Engineer: Let's begin with the two chains. The target is a YggT family protein from Bacillales, and this sequence may be only one domain of it: MGSTILQFGQYIFDVYYWLILIAIFGSWFPQFQSSKVGVWVYKLVEPYLNLFRRFIPPLGAIDFSPIIALFAFRFLRGFALEGLRQSLNMIGA
The starting binder is a minibinder of 67 residues: SADFLVEFFRLLLESQPLPADPEAVRSIELQLELLRPEFRAQFGPEEGERLIRRMYDVLREIVRARQ

The two are predicted to dock like this:
Amino acid sequence: MGSTILQFGQYIFDVYYWLILIAIFGSWFPQFQSSKVGVWVYKLVEPYLNLFRRFIPPLGAIDFSPIIALFAFRFLRGFALEGLRQSLNMIGA
Amino acid sequence: SADFLVEFFRLLLESQPLPADPEAVRSIELQLELLRPEFRAQFGPEEGERLIRRMYDVLREIVRARQ
Repeated sequence: MGSTILQFGQYIFDVYYWLILIAIFGSWFPQFQSSKVGVWVYKLVEPYLNLFRRFIPPLGAIDFSPIIALFAFRFLRGFALEGLRQSLNMIGA
Repeated sequence: SADFLVEFFRLLLESQPLPADPEAVRSIELQLELLRPEFRAQFGPEEGERLIRRMYDVLREIVRARQ
């Protein structure tokens, strides 16, 4: 049986992963980007995506930063959840 | 399941004017190809390939129907 906190953390990371995917697909369609749903999706994910845009210069007309950020997010999830597990172990939770 | 992604993609394509510009379609196809290894890692090799193939099929089907 895993910790309820770890399961909640996994759920939060999985939801954000899906948000990044939705943002990537939505970026191909300008009407989605201006919709109420699209605006909320981008507000949630842009802080993370902008970190990658600082370090990845534009390569022509296509911004590949969201795809790279998605790939990196899977590794980030693993590191963050392992850190959470270790912290919970240290406090006896 | 991951089938939600394919249906979301189809819904977007059906509800939005797709540009006549073939470069826009090629840009989408390039990005789908770049997503292939991530889908294989996230959903497994068989399911990831199936999802990518279905997305290519949906894109080409709708582009062809609108020409």
Which part of the target does the binder sit on?

Analyst: It sits on a largely greasy, aromatic surface. One target helix offers Tyr17, Trp18, Leu21, Ile22, Ile24, Phe25 and Trp28, with Phe29, Gln31 and Phe32 just beyond. A second stretch adds Ile62, Phe64, Ile67, Leu70, Phe71 and Arg74. The binder has three helices. Helix 1 brings Phe4, Leu5, Phe8, Phe9, Leu12 and Leu13 to the Trp18-to-Phe32 side. Helix 2 lies between the two stretches, with Gln31 hydrogen-bonded to the target's Trp28 and Glu38 in a salt bridge with the target's Arg74. Helix 3 adds Met55, against Phe25. Everything said here about structure or binding is computed; none of it has been measured.

Engineer: Both chains have a Gln31, so we should always say whose we mean. The first step is L32M, in the middle of the binder's helix 2. What does this replacement do?

Analyst: Predicted binding is unchanged, so the incumbent stays as it is. Leu32 rests against the target's Trp28, and Met32 does the same. Both side chains are nonpolar and similar in size, which probably explains why the swap makes so little difference.

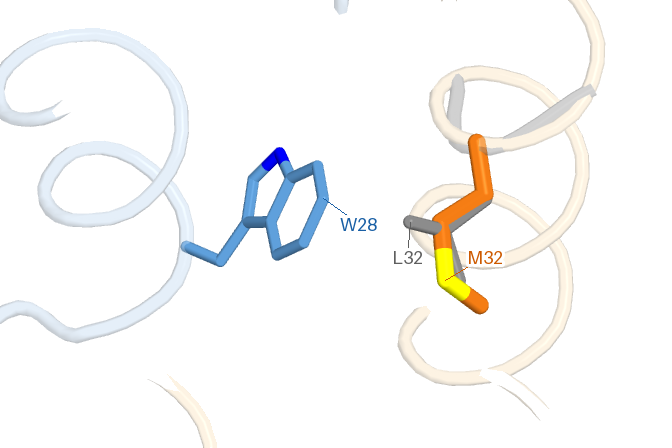
Close-up of L32M beside the target's Trp28, with the old side chain in gray, the new one in orange and the target residue in blue. Only one of the repeated predictions is pictured each time, with dashes for its possible hydrogen bonds; only those that persist from model to model count as bonds in the text.

Engineer: Next is M55I, on helix 3. It trades a long, flexible side chain for a compact, branched one. How does it fare?

Analyst: This replacement is predicted to strengthen binding, and it becomes the new incumbent. Met55 touches the target's Phe25, and Ile55 keeps that contact. The binder's Phe9 and Phe39 now reach Phe25 as well, so the ring is more fully surrounded. A plausible reading is that the stiffer isoleucine suits this greasy spot better than the floppy methionine.

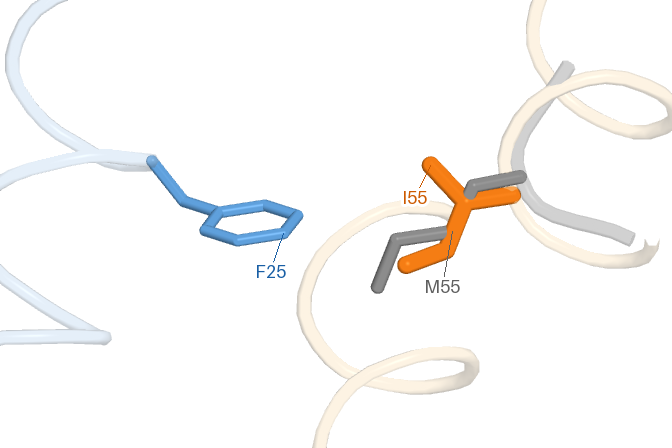
Close-up of M55I beside the target's Phe25.

Engineer: With Ile55 in place, the next step is A20L, in the loop between helices 1 and 2. What happens there?

Analyst: Predicted affinity rises by a large margin, and A20L is carried forward too. The contacts don't explain why. Neither Ala20 nor Leu20 holds a lasting contact with the target, and the changes elsewhere are mixed. The binder's Gln16 gains a hydrogen bond to the target's Gln31 and a contact with Phe29, but gives up its hydrogen bond to the backbone of Phe32. Leu32 picks up Phe25, while Leu18 lets go of Phe29. The gain may be indirect, but that is only a guess.

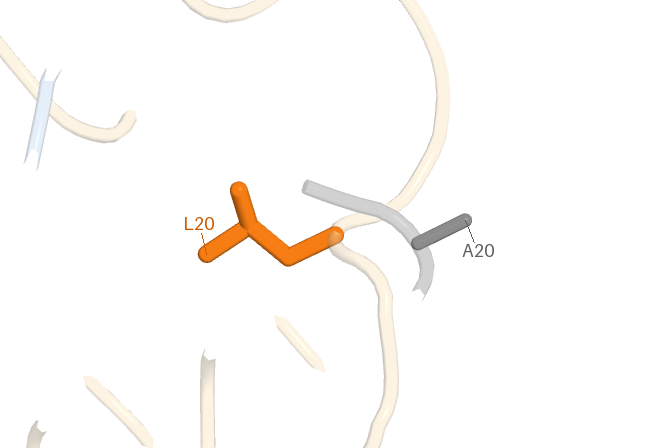
Close-up of A20L, where no target residue is close enough to be drawn.

Engineer: Now L35W, on helix 2. Leu35 faces the target, and tryptophan is much larger. Does the site take it?

Analyst: It does not, according to the prediction: affinity falls sharply, and the incumbent is kept. Leu35 sits among the target's Ile24, Phe25, Trp28 and Ile67, touching all four. With Trp35 the model gives no placement that can be trusted, so there are no new contacts to interpret. The likeliest reason is size, since the space that holds a leucine may be too small for a double ring.

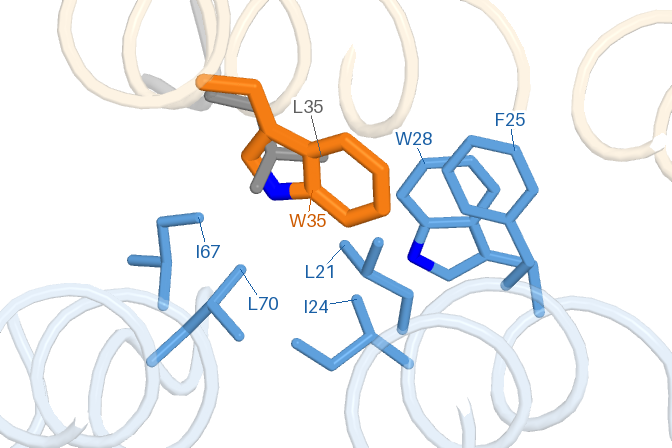
Close-up of L35W among the target's Leu21, Ile24, Phe25, Trp28, Ile67 and Leu70.

Engineer: The next step is L5Y, on helix 1. Tyrosine brings a ring and a hydroxyl to a residue that lies against Trp18, Leu21 and Phe25. What is the result?

Analyst: Predicted binding is much reduced, and the replacement is dropped. That is surprising from the local contacts alone, because Tyr5 keeps all three of Leu5's neighbors and adds a hydrogen bond to the target's Trp18. The losses are elsewhere: the binder's Gln16 loses its hydrogen bond to the target's Gln31, and Leu32 and Leu35 both come away from Phe25. Perhaps the bulkier, more polar side chain disturbs the fit around it, though these contacts don't prove it.

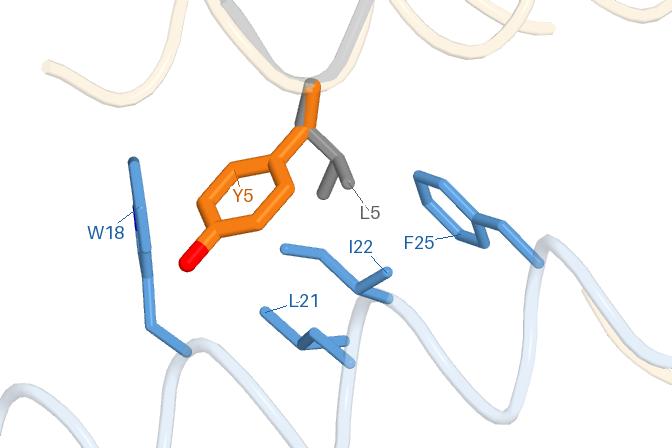
Close-up of L5Y beside the target's Trp18, Leu21, Ile22 and Phe25.

Engineer: Back to helix 3 for I55V, which takes a single carbon off the isoleucine that came in earlier. Does that matter?

Analyst: Hardly at all. Predicted affinity stays about level, and Ile55 remains. Val55 still touches the target's Phe25, although the binder's Leu32 loses its own contact with that ring. The two side chains are alike in shape and greasiness, so it makes sense that either would serve here.

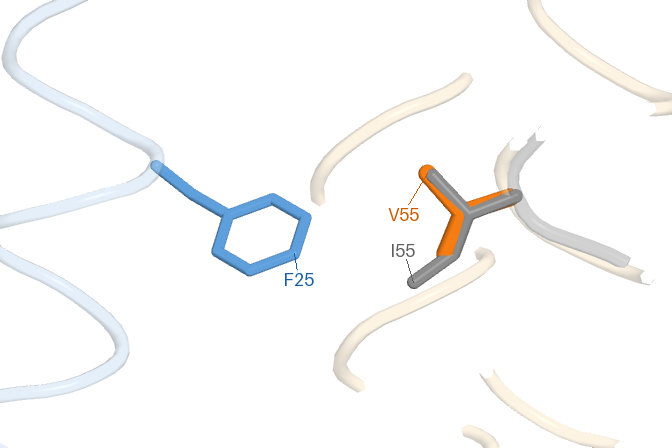
Close-up of I55V beside the target's Phe25.

Engineer: F8L comes next, on helix 1. Phe8 reaches Ile22, Phe25 and Phe32 on the target. Can leucine do the same job?

Analyst: Not fully: this step is predicted to weaken binding, and the incumbent stands. Leu8 keeps only Ile22 and no longer reaches Phe25 or Phe32. The binder's Leu32 and Leu35 also lose Phe25. The smaller side chain has no ring to offer the target's aromatic residues, which probably accounts for much of the loss.

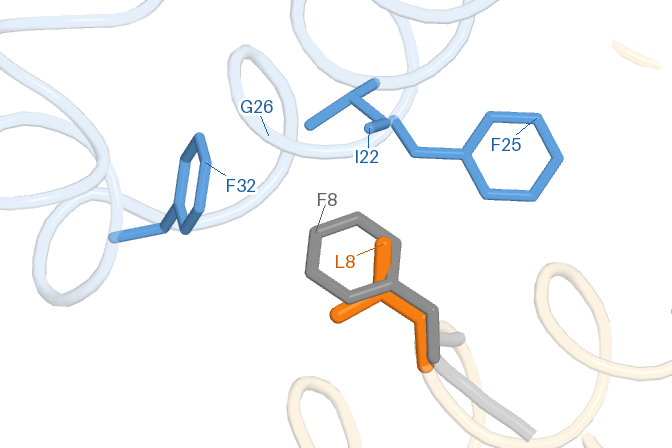
Close-up of F8L beside the target's Ile22, Phe25, Gly26 and Phe32.

Engineer: What about the reverse kind of change? I28F puts a ring near the start of helix 2, where Ile28 lies against the target's Trp28.

Analyst: Predicted affinity falls steeply, so Ile28 stays. Phe28 keeps the contact with the target's Trp28 and even adds Phe29, so the listed contacts give no reason for the drop. One possibility is that the larger ring crowds a spot that suits isoleucine. Either way, an extra contact doesn't guarantee a better prediction.

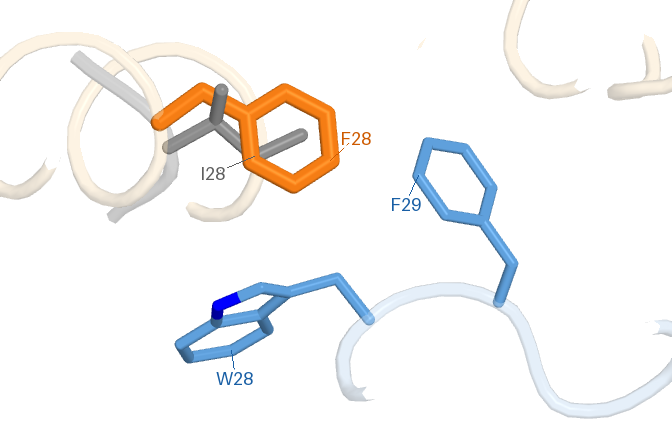
Close-up of I28F beside the target's Trp28 and Phe29.

Engineer: Let's take the binder's own Gln31, on helix 2. The step is Q31W, which swaps a polar amide for a large aromatic. How does it compare?

Analyst: It compares badly, with predicted binding far weaker than the incumbent's. Gln31 hydrogen-bonds to the target's Trp28 and also touches Ile67. Trp31 touches more of the target, adding Ile24 and Pro66, but the hydrogen bond is gone. Nearby, the binder's Leu32 loses both Phe25 and Trp28, and Leu35 loses Ile24. It seems that the added bulk doesn't make up for the lost polar contact and the displaced leucines.

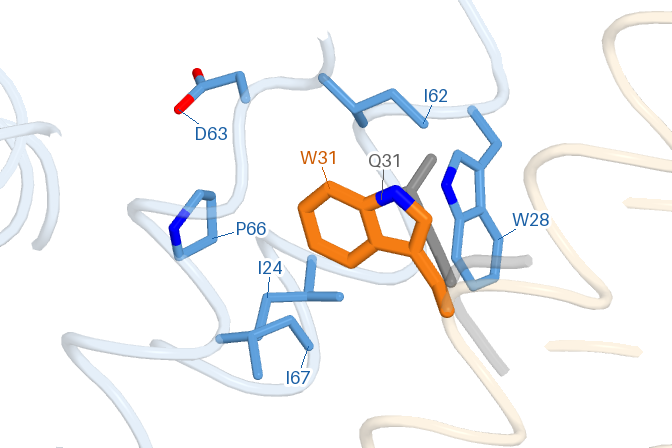
Close-up of Q31W beside the target's Ile24, Trp28, Ile62, Asp63, Pro66 and Ile67.

Engineer: Q16Y is next, in the loop after helix 1. Gln16 touches the target's Phe29 and hydrogen-bonds to its Gln31. What does a tyrosine do there?

Analyst: Predicted binding is essentially unchanged, and Gln16 is retained. Tyr16 trades the hydrogen bond for broader contact, touching Phe29, Gln31 and Phe32 on the target. Other changes go both ways: the binder's Leu12 gains Phe25, while Leu32 and Leu35 lose it. Tyrosine is both aromatic and polar, so it may replace in ring contact what it gives up in hydrogen bonding.

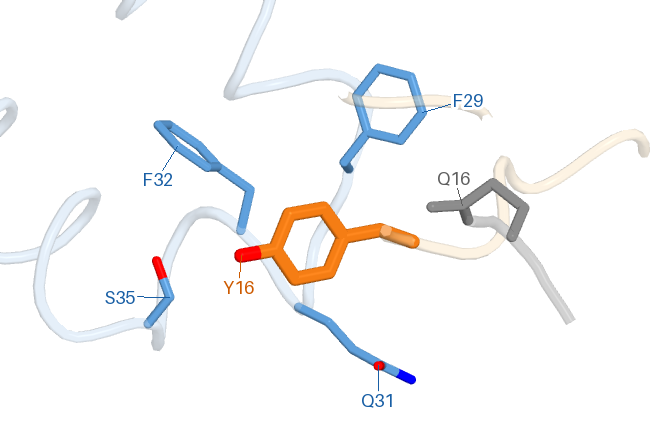
Close-up of Q16Y beside the target's Phe29, Gln31, Phe32 and Ser35.

Engineer: At the very start of helix 1, A2F offers a big ring where a small alanine touches Trp18. Is there anything to gain?

Analyst: Nothing that shows: the prediction puts it level with the incumbent, which stays. Phe2 makes only marginal contact with the target's Trp18, so the larger side chain isn't really used. Leu32, Leu35 and Phe39 of the binder also drop their contacts with Phe25. Since this is the end of the chain, the ring may simply find little to rest on.

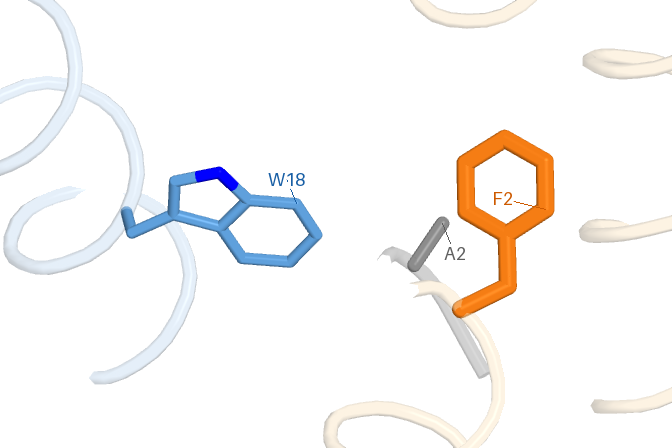
Close-up of A2F beside the target's Trp18.

Engineer: We return to the binder's Gln31 with Q31K, which brings a positive charge in place of the amide. Does it hold up?

Analyst: Predicted affinity falls, though less drastically than with tryptophan, and Gln31 stays. Lys31 still lies against the target's Trp28 and Ile67, but the hydrogen bond to Trp28 is missing. The binder's Gln16 also loses its hydrogen bond to the target's Gln31, and Leu35 loses Ile24. A charge among largely nonpolar neighbors, without the hydrogen bond, is a reasonable explanation.

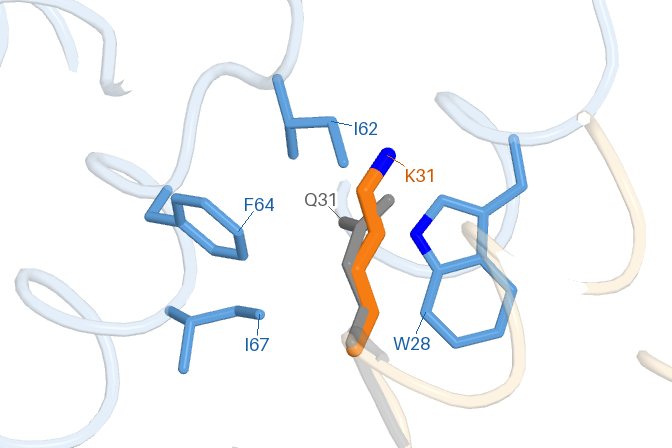
Close-up of Q31K beside the target's Trp28, Ile62, Phe64 and Ile67.

Engineer: If tryptophan is a poor fit at position 35, perhaps something small does better. How does L35A do?

Analyst: It also does much worse than the incumbent, by prediction, and is set aside. Ala35 keeps only a faint contact with the target's Ile67 and loses Ile24, Phe25 and Trp28. The binder's Leu34 lets go of Ile67 too. Alanine is probably just too short to fill the space between the target's two stretches.

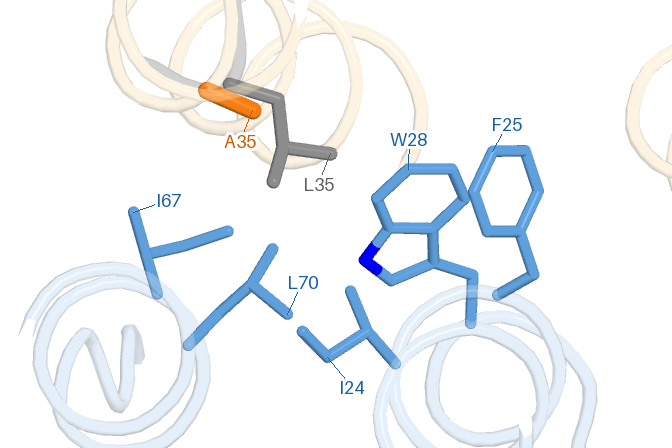
Close-up of L35A beside the target's Ile24, Phe25, Trp28, Ile67 and Leu70.

Engineer: F39W is the next step, one aromatic for a larger one on helix 2. Phe39 touches Leu21 and Phe25. What changes?

Analyst: This replacement is predicted to weaken binding, so Phe39 remains. Trp39 keeps both Leu21 and Phe25, but the binder's Leu35 loses Ile24 and Ile67, and Leu32 loses Phe25. The extra size may push these neighbors out of place, even though the new side chain keeps its own contacts.

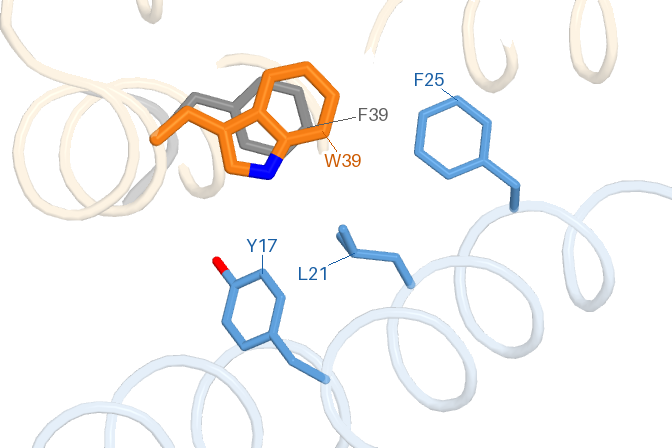
Close-up of F39W beside the target's Tyr17, Leu21 and Phe25.

Engineer: Farther along helix 2, Q42L replaces a polar side chain with a greasy one. Gln42 touches the target's Tyr17 and Arg74. Does the site prefer leucine?

Analyst: No, predicted binding is strongly reduced. Leu42 keeps Tyr17 but loses Arg74, and the binder's Leu32 and Leu35 lose Phe25. A nonpolar side chain has little to offer a charged arginine, which is probably part of the problem. The incumbent carries on.

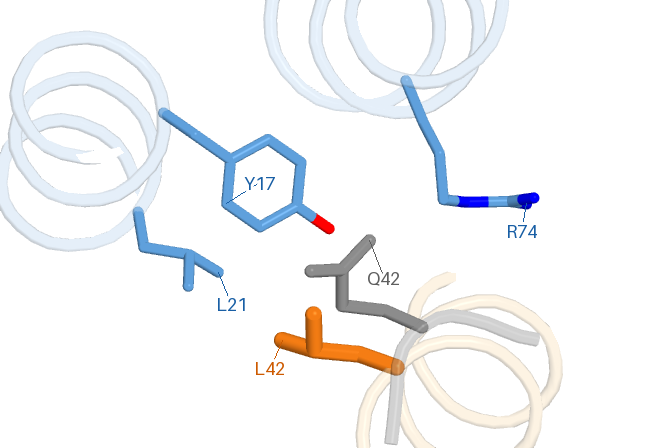
Close-up of Q42L beside the target's Tyr17, Leu21 and Arg74.

Engineer: Position 32 accepts methionine without complaint. The next step there is L32E, which is a more drastic test. What does it show?

Analyst: A steep drop in predicted affinity, and the replacement is rejected. Leu32 touches the target's Phe25 and Trp28, while Glu32 holds neither. On helix 1, Leu5 and Phe8 also lose Phe25, and Phe4 loses Ile22. A negative charge is likely to be unwelcome between two aromatic residues, whereas the nonpolar methionine is tolerated.

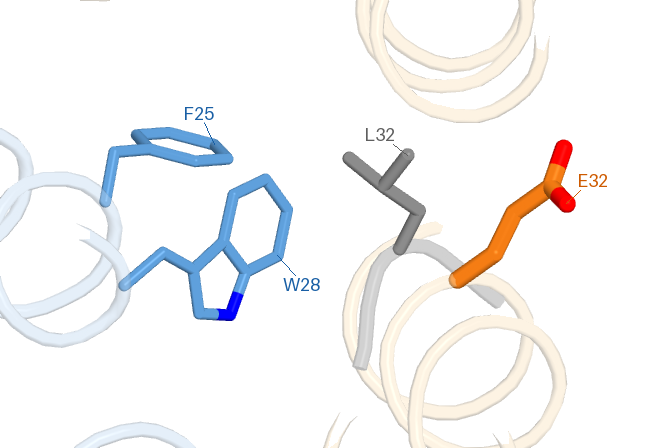
Close-up of L32E beside the target's Phe25 and Trp28.

Engineer: F43Y adds just a hydroxyl to a phenylalanine on helix 2 that touches Trp18. Does the prediction notice?

Analyst: It doesn't; the design ranks about even with the incumbent, and Phe43 is kept. Tyr43 brushes the target's Tyr17, Trp18 and Leu21, all weakly. The ring is still there, and the hydroxyl seems to bring neither a clear benefit nor a clear cost.

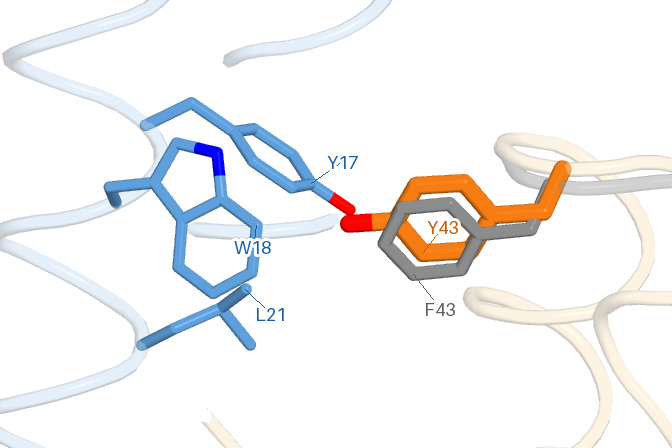
Close-up of F43Y beside the target's Tyr17, Trp18 and Leu21.

Engineer: One more change at the binder's Gln31: Q31M, which is close to glutamine in length but has no amide. What happens?

Analyst: Predicted binding is reduced, and Gln31 holds its place. Met31 still touches the target's Trp28 and Ile67, so the greasy contact survives while the hydrogen bond doesn't. The binder's Leu32 also loses Trp28. Tryptophan, lysine and methionine differ in size and charge, yet all three lack that hydrogen bond and all three rank lower, which suggests that it matters.

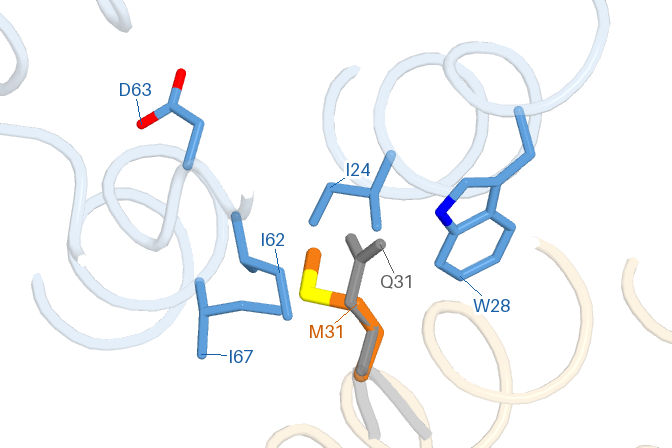
Close-up of Q31M beside the target's Ile24, Trp28, Ile62, Asp63 and Ile67.

Engineer: That is the last step. Which design comes out on top?

Analyst: The start with M55I and A20L, which is predicted to bind far better than the start itself. The final sequence is: SADFLVEFFRLLLESQPLPLDPEAVRSIELQLELLRPEFRAQFGPEEGERLIRRIYDVLREIVRARQ

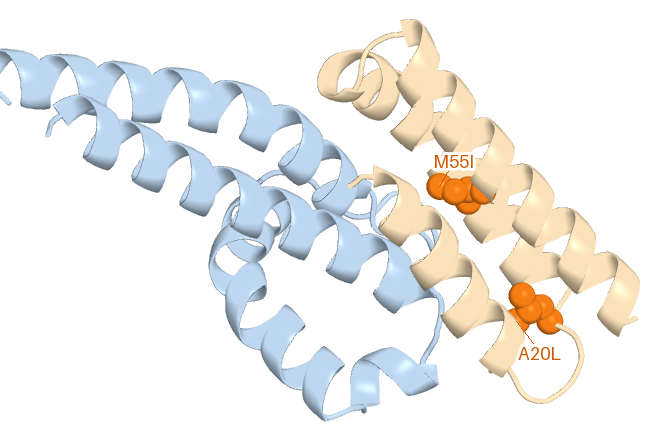
The whole final complex, with the target in pale blue, the binder in pale orange and the side chains that differ from the start as orange spheres.

Engineer: So what does this target want from a binder?

Analyst: The predictions favor nonpolar side chains of the right size along the target's aromatic helix, with a few polar ones at set places. Leucine suits position 35, where both alanine and tryptophan cost a great deal. Position 32 takes leucine or methionine but not glutamate. Phenylalanine is favored over leucine at position 8 and over tryptophan at 39, leucine over tyrosine at 5, and isoleucine over phenylalanine at 28. At 55, isoleucine beats methionine, and valine does about as well.

Engineer: And the polar positions?

Analyst: Keep glutamine at 31, where it hydrogen-bonds to the target's Trp28, and at 42, near the target's Arg74. Glu38 pairs with that same arginine and looks worth keeping, though no replacement tests it. Positions 2, 16 and 43 are more forgiving of the changes tried. Leu20 brings a large predicted gain that its contacts don't explain, so it is a result to keep rather than a rule to generalize. The things to avoid are a charge facing Phe25 and Trp28, extra bulk in places already filled, and the assumption that more contacts mean better binding.